Target, an IDEAL domain-containing protein from Bacillaceae: MKNEKSYTELMKARKMSKKVSVEAFMMNVYVQMIIDESLFHYHKNLLQEKIDSALDANDPSLFHLLSARYKKFLNDWGVAA

Starting binder, a nanobody (VHH) of 125 residues: QVQLQESGGGLVQAGGSLRLSCAASGRTISTYVMGWFRQAPGKEREFVAAIAPGGYMTKYVDSVKGRFTISRDNSKNTVYLEMNSLKPEDTAVYYCGADSELGYGFRDEEDYDYWGQGTQVTVSS

A model of the two together, with the target as the first chain:
Amino acid sequence: MKNEKSYTELMKARKMSKKVSVEAFMMNVYVQMIIDESLFHYHKNLLQEKIDSALDANDPSLFHLLSARYKKFLNDWGVAA
Amino acid sequence: QVQLQESGGGLVQAGGSLRLSCAASGRTISTYVMGWFRQAPGKEREFVAAIAPGGYMTKYVDSVKGRFTISRDNSKNTVYLEMNSLKPEDTAVYYCGADSELGYGFRDEEDYDYWGQGTQVTVSS
Repeated sequence: MKNEKSYTELMKARKMSKKVSVEAFMMNVYVQMIIDESLFHYHKNLLQEKIDSALDANDPSLFHLLSARYKKFLNDWGVAA
Repeated sequence: QVQLQESGGGLVQAGGSLRLSCAASGRTISTYVMGWFRQAPGKEREFVAAIAPGGYMTKYVDSVKGRFTISRDNSKNTVYLEMNSLKPEDTAVYYCGADSELGYGFRDEEDYDYWGQGTQVTVSS
């Protein structure tokens, strides 16, 4: 007689647990994406600054080394062309 | 400063699965690009998979795409390589590497400053 009320309560709790688990999973993925995007842009900007400094110093050897590093960085992690 | 220890290798039949672990100590690896490489006898160490610090961006050599999954658990300072549908050509010593902070790359052996001692994976038919 009380089984339907108890069953309904169990299914409600199970549904809430599923929803919380999905939301926690999606939040973790979102945080991971933000971390990786932030570090990518940090390293990109850092390499650009070093290249600019090599140009300002008129240092062709360093400029070519850093430019090759920058190209590799973009090829390794950048968006497909 | 970073010590890497691989584990989980062994002998498995073709079509089987293995999960490799790479435990890091000495420093947290949460800001490092981590990678897996492998070396068969008489061959150079080749790239297998890499994972960005956050754990979202991953890269694989074409021959393992769809079969291998790299993951990381920064709270455990550990990186994993799940290997499914294993083939005899996957036989190699597998090495875990951690990048230098000067190079945010993943594809080449020179991108990594720290290496483990390796774990043997043998796939028999």

The site is largely helical. It includes a nonpolar patch at V29 and M33, the acidic D36, a mostly hydrophobic surface formed by L39, F40, H43, F73 and W77, and the charged K72 and D76. Residues are numbered sequentially along each chain, without an antibody numbering scheme. Every structure and outcome here is computed, and none has been measured.

In the starting binder, CDR2 offers backbone hydrogen bonds from G54, G55, Y56 and M57 to the target's D36, while P53 rests on L39. The binder's V33, A52, M57 and K59 gather around the target's W77. In CDR3, Y104 lies against H43, F73 and W77, F106 and R107 hold D76, and D108 and D111 form salt bridges with K72.

The first design combines A52G and R107P, and it is predicted to perform far worse against the target than the starting binder. The binder's A52 normally touches D36 and W77, while R107 meets D76 through both backbone and side chain. Glycine removes a methyl group, and proline removes a charge and an amide hydrogen. No reliable pose emerges, so the new contacts cannot be read.

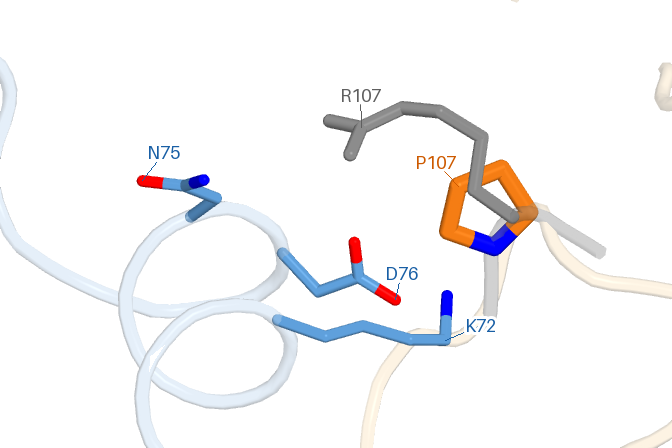
R107P near the target's K72, N75 and D76, with the variant laid onto the earlier pose, the old side chain gray, the new one orange and target residues blue. The close-ups each come from a single predicted structure, whose polar contacts are dashed; the discussion ignores those that don't recur across predictions.

R107P alone leaves the binder far less sticky in the model. P107 only grazes the target's K72 and D76, and the neighboring F106 also loses its backbone hydrogen bond to D76. Proline restricts the backbone and cannot donate a hydrogen bond, so it probably disturbs this whole stretch of CDR3.

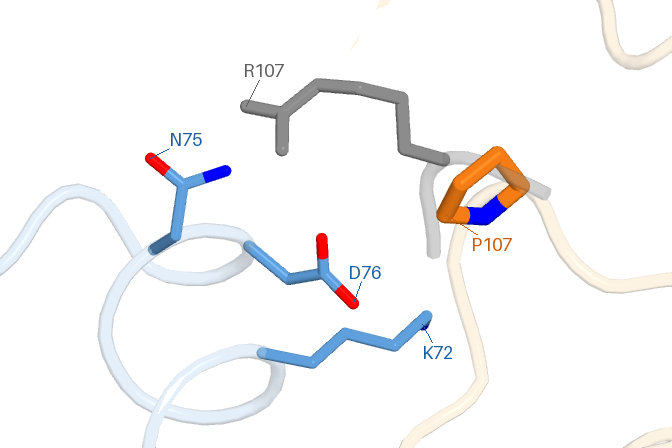
R107P beside the target's K72, N75 and D76.

With G54D, predicted engagement with the target falls sharply, and the binder finds no dependable pose. G54 belongs to the turn whose backbone binds the target's D36. Aspartate may be repelled by that carboxylate, or the turn may need a conformation that glycine adopts most easily.

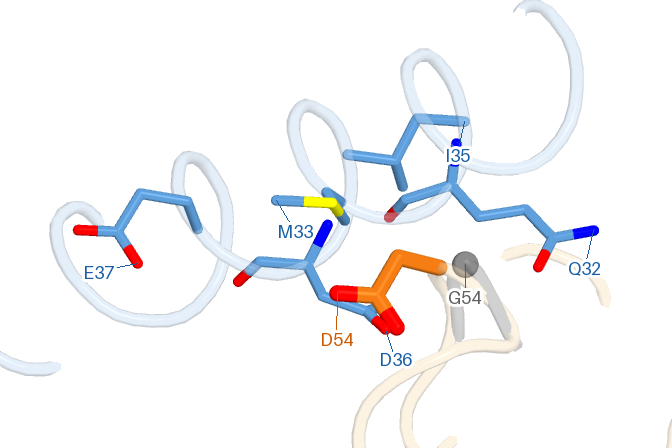
G54D laid onto the earlier pose, near the target's Q32, I35, D36 and E37.

Under G54S and Y56D, computed binding is far worse, again without a trustworthy pose. This design replaces the same glycine and puts an acid where the binder's Y56 covered V29, Q32 and M33. Either substitution could be responsible.

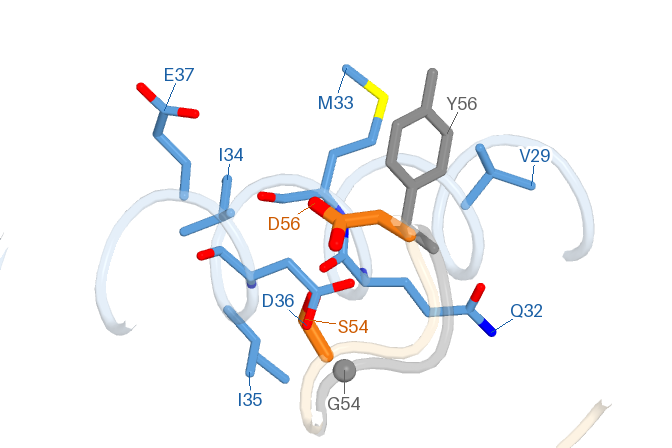
G54S and Y56D laid onto the earlier pose, near the target's V29, Q32, M33 and D36.

The design carrying Y56F and G105N is expected to bind far more weakly than the best design so far. F56 keeps its contacts with the target's Q32, M33 and D36 but no longer reaches V29. N105 presses against K72, while the salt bridge from D111 to K72 and the backbone bond from R107 to D76 disappear. Disturbance of CDR3 is a plausible cause, although the two substitutions are not separated.

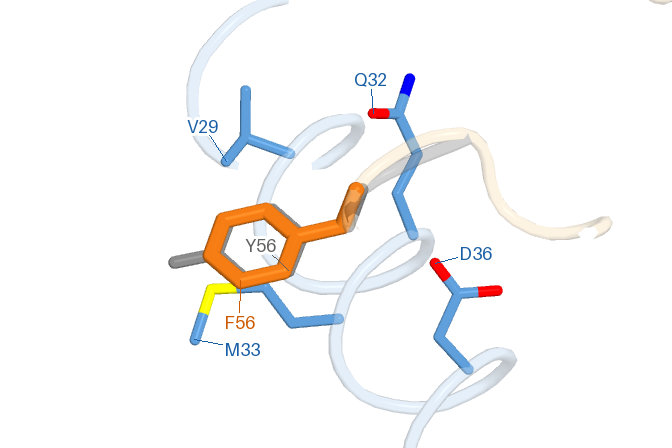
Y56F beside the target's V29, Q32, M33 and D36.

The D108E form is predicted to perform on a par with the starting binder, which remains the best design so far. The longer acid gives up the salt bridge to the target's K72, and R107 loses its backbone bond to D76. These interactions appear dispensable here, perhaps because D111 still pairs with K72.

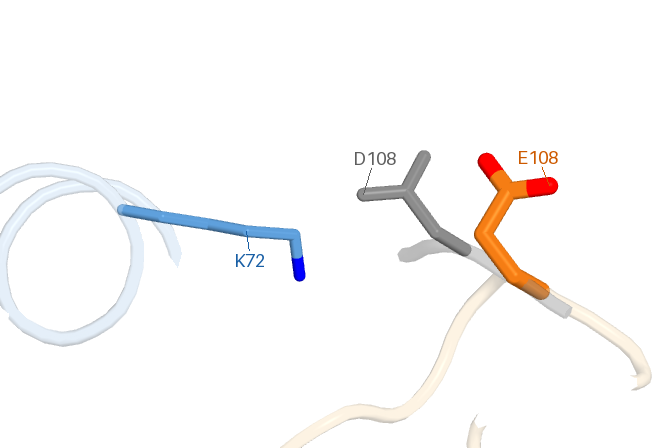
D108E near the target's K72.

Together, A52N and Y104F make the modelled binder much less sticky. Asparagine brings a larger, polar group to where A52 sat against the target's D36 and W77, and phenylalanine removes the hydroxyl of Y104. Crowding at position 52 is conceivable, but the pose is too uncertain to assign a cause.

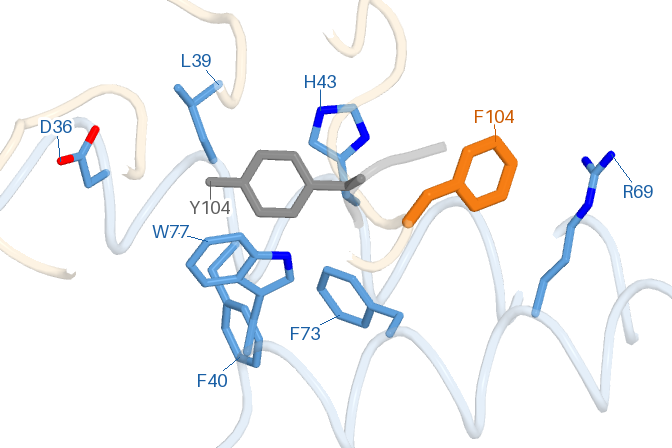
Y104F with the target's L39, F40, H43, R69, F73 and W77.

The F106I variant's predicted engagement intensifies, and it becomes the best design so far. Like phenylalanine, I106 lies against the target's D76 and W77 and keeps the backbone bond to D76. In CDR2, Y56 gains packing on D36 and M57 on F40, although the salt bridge between R107 and D76 is lost. The smaller hydrophobic side chain may let the binder settle more closely.

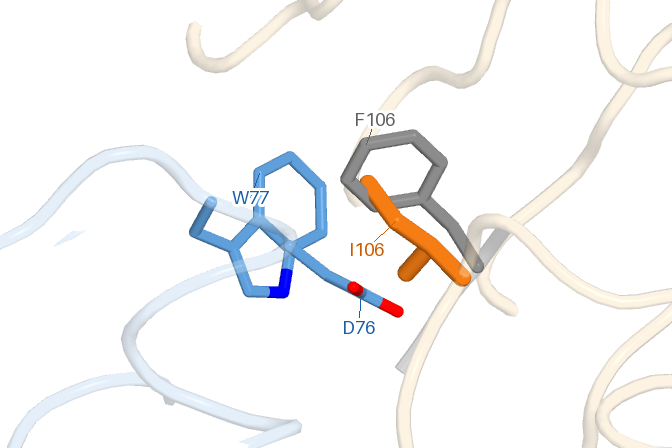
F106I against the target's D76 and W77.

Under L102F and Y104N, added to F106I, modelled binding is better, and both are carried forward. The binder's L102 touched L39 and H43, whereas F102 also reaches F40, F73 and W77. Y104, which in the F106I design had shifted to the target's R69, gives way to an asparagine that merely brushes K72. The wider hydrophobic coverage may help, but neither substitution is tested alone.

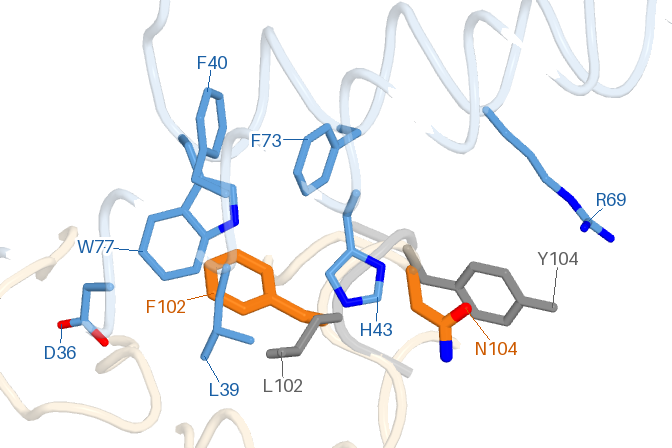
L102F and Y104N with the target's L39, F40, H43, R69, F73 and W77.

A design with N104Y and I106K is computed to bind far more weakly than the best design so far. The restored tyrosine makes only glancing contacts. K106 still touches the target's W77 but loses both the packing and the backbone bond at D76, and F102 leaves F73. Placing a positive charge near D76 does not, in this design, produce a salt bridge.

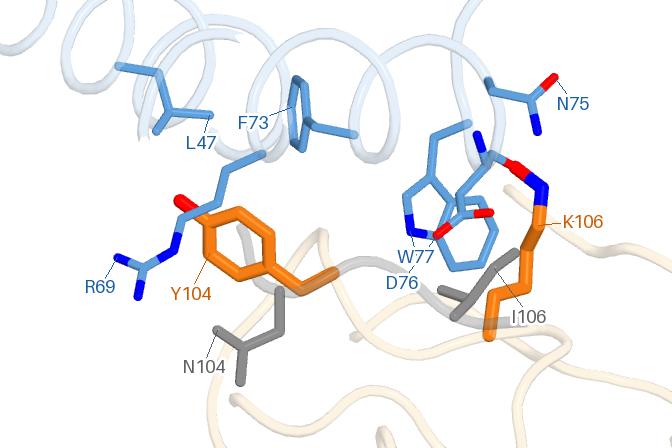
N104Y and I106K near the target's L47, R69, F73, D76 and W77.

The form with P53M and D108E is predicted to perform worse than the best design so far. M53 rests on the target's L39 as proline did, and E108 loses the salt bridge to K72. Because D108E was neutral in an earlier background, the loss of proline's rigidity is a suspect, though the contacts do not settle the matter.

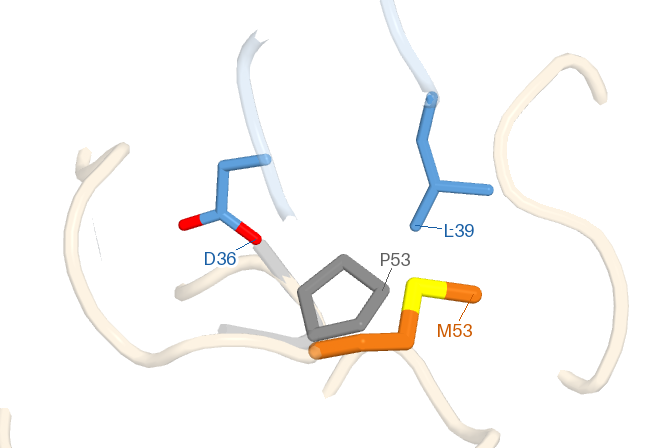
P53M beside the target's D36 and L39.

Y56M with I106T renders the binder less sticky in the prediction. M56 retains the target's Q32 and M33 and the backbone bond to D36, but stops packing on D36. T106 adds a hydrogen bond to the backbone of D76 and gives up packing on that residue. The added polar bond apparently does not make up for the reduced packing.

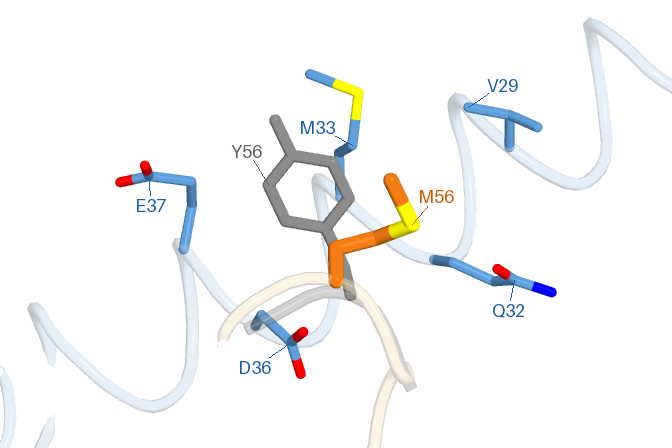
Y56M near the target's V29, Q32, M33, D36 and E37.

For the G54Y and Y56L variant, computed engagement drops steeply, and no credible pose remains. Both positions normally give backbone bonds to the target's D36. Acidic, small polar and aromatic replacements of G54 have now all accompanied a lost pose, which suggests a need for glycine itself, although only G54D is tested alone.

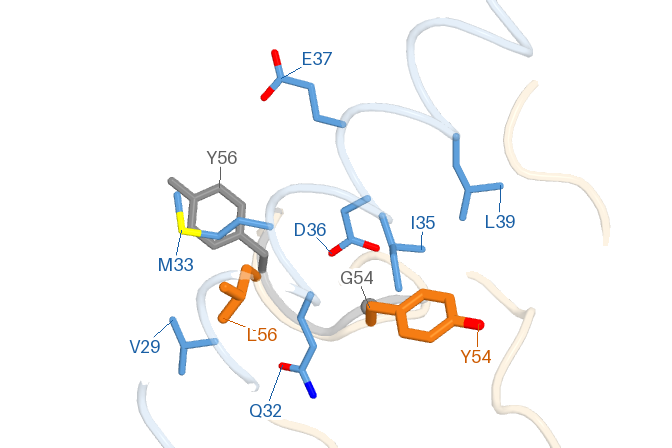
G54Y and Y56L laid onto the earlier pose, near the target's Q32, M33, I35, D36 and L39.

Under R107K and D111T, predicted binding is far worse. Lysine preserves the charge but releases the target's D76 and only skims N75, while T111 loses the salt bridge to K72. G105 gains a backbone bond to D76 and F102 leaves W77, suggesting that CDR3 has shifted to a poorer fit.

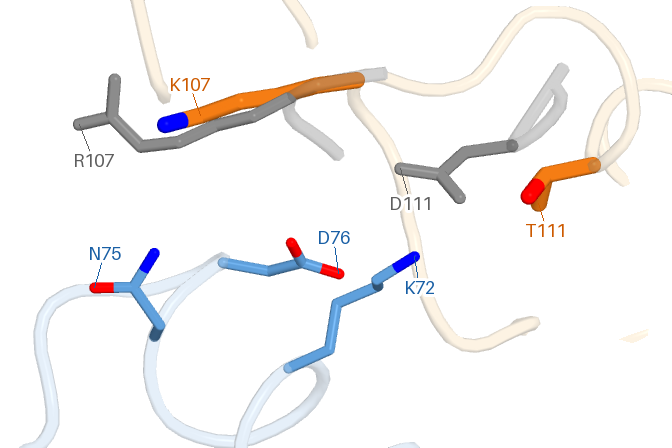
R107K and D111T near the target's K72, N75 and D76.

The design with G55Y and G103E is expected to bind more weakly than the best design so far, despite several new contacts. Y55 rests on the target's Q32, and E103 packs on H43 and L47, with a hydrogen bond to H43 and a salt bridge to K50. However, the binder's V33 leaves W77, and both the A52 packing and the G54 backbone bond at D36 are lost. Gains at the rim seem to come at the expense of the center.

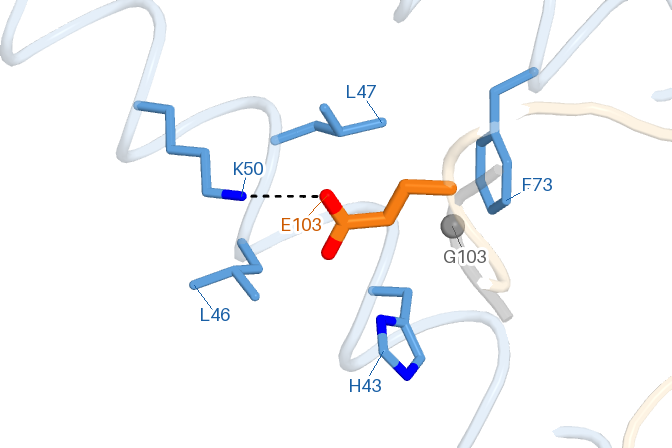
G103E beside the target's H43, L46, L47, K50 and F73.

The form with E101Y and F102G is predicted to perform better than the best design so far, and both substitutions are kept. E101 had no lasting target contact, whereas Y101 lies against H43 and forms a backbone hydrogen bond with it. G102 surrenders the broad packing of F102 and only brushes H43 and F73, so a large residue there is not essential. Glycine may free the loop to position Y101, but the contacts alone do not explain why the trade is favorable.

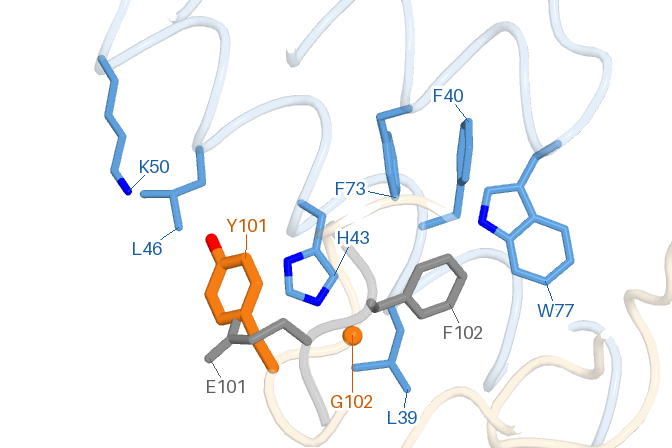
E101Y and F102G with the target's L39, F40, H43, F73 and W77.

The best design overall carries E101Y, F102G, Y104N and F106I. It has a confidently modelled interface and is predicted to bind far better than the starting binder.

Its sequence is: QVQLQESGGGLVQAGGSLRLSCAASGRTISTYVMGWFRQAPGKEREFVAAIAPGGYMTKYVDSVKGRFTISRDNSKNTVYLEMNSLKPEDTAVYYCGADSYGGNGIRDEEDYDYWGQGTQVTVSS

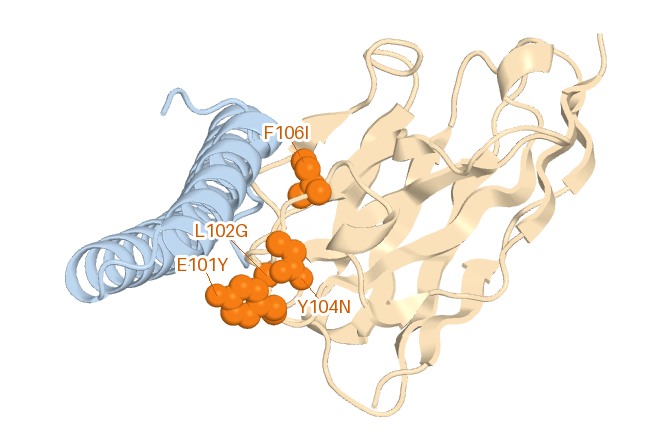
The final complex, with the target pale blue, the binder pale orange and side chains that differ from the start as orange spheres.

For this target, the predictions favor a CDR2 turn that presents backbone hydrogen bonds to D36 from binder positions 54 to 57. They support keeping glycine at 54 and, less directly, alanine at 52, proline at 53, glycine at 55 and tyrosine at 56, which covers V29, Q32 and M33. The target's W77 is best served by the packing of V33, A52, M57 and K59 together with a compact hydrophobic residue at 106, where isoleucine is preferred to phenylalanine.

In CDR3, the favored arrangement has I106 and R107 holding the target's D76 through their backbones, tyrosine at 101 against H43 with glycine beside it, and acidic residues facing K72, of which D108 appears replaceable in the starting background. The predictions argue against a side chain at 54, proline at 107 and, more tentatively, polar or charged residues at 106. They also discourage new contacts at the rim that loosen the hold on D36 and W77.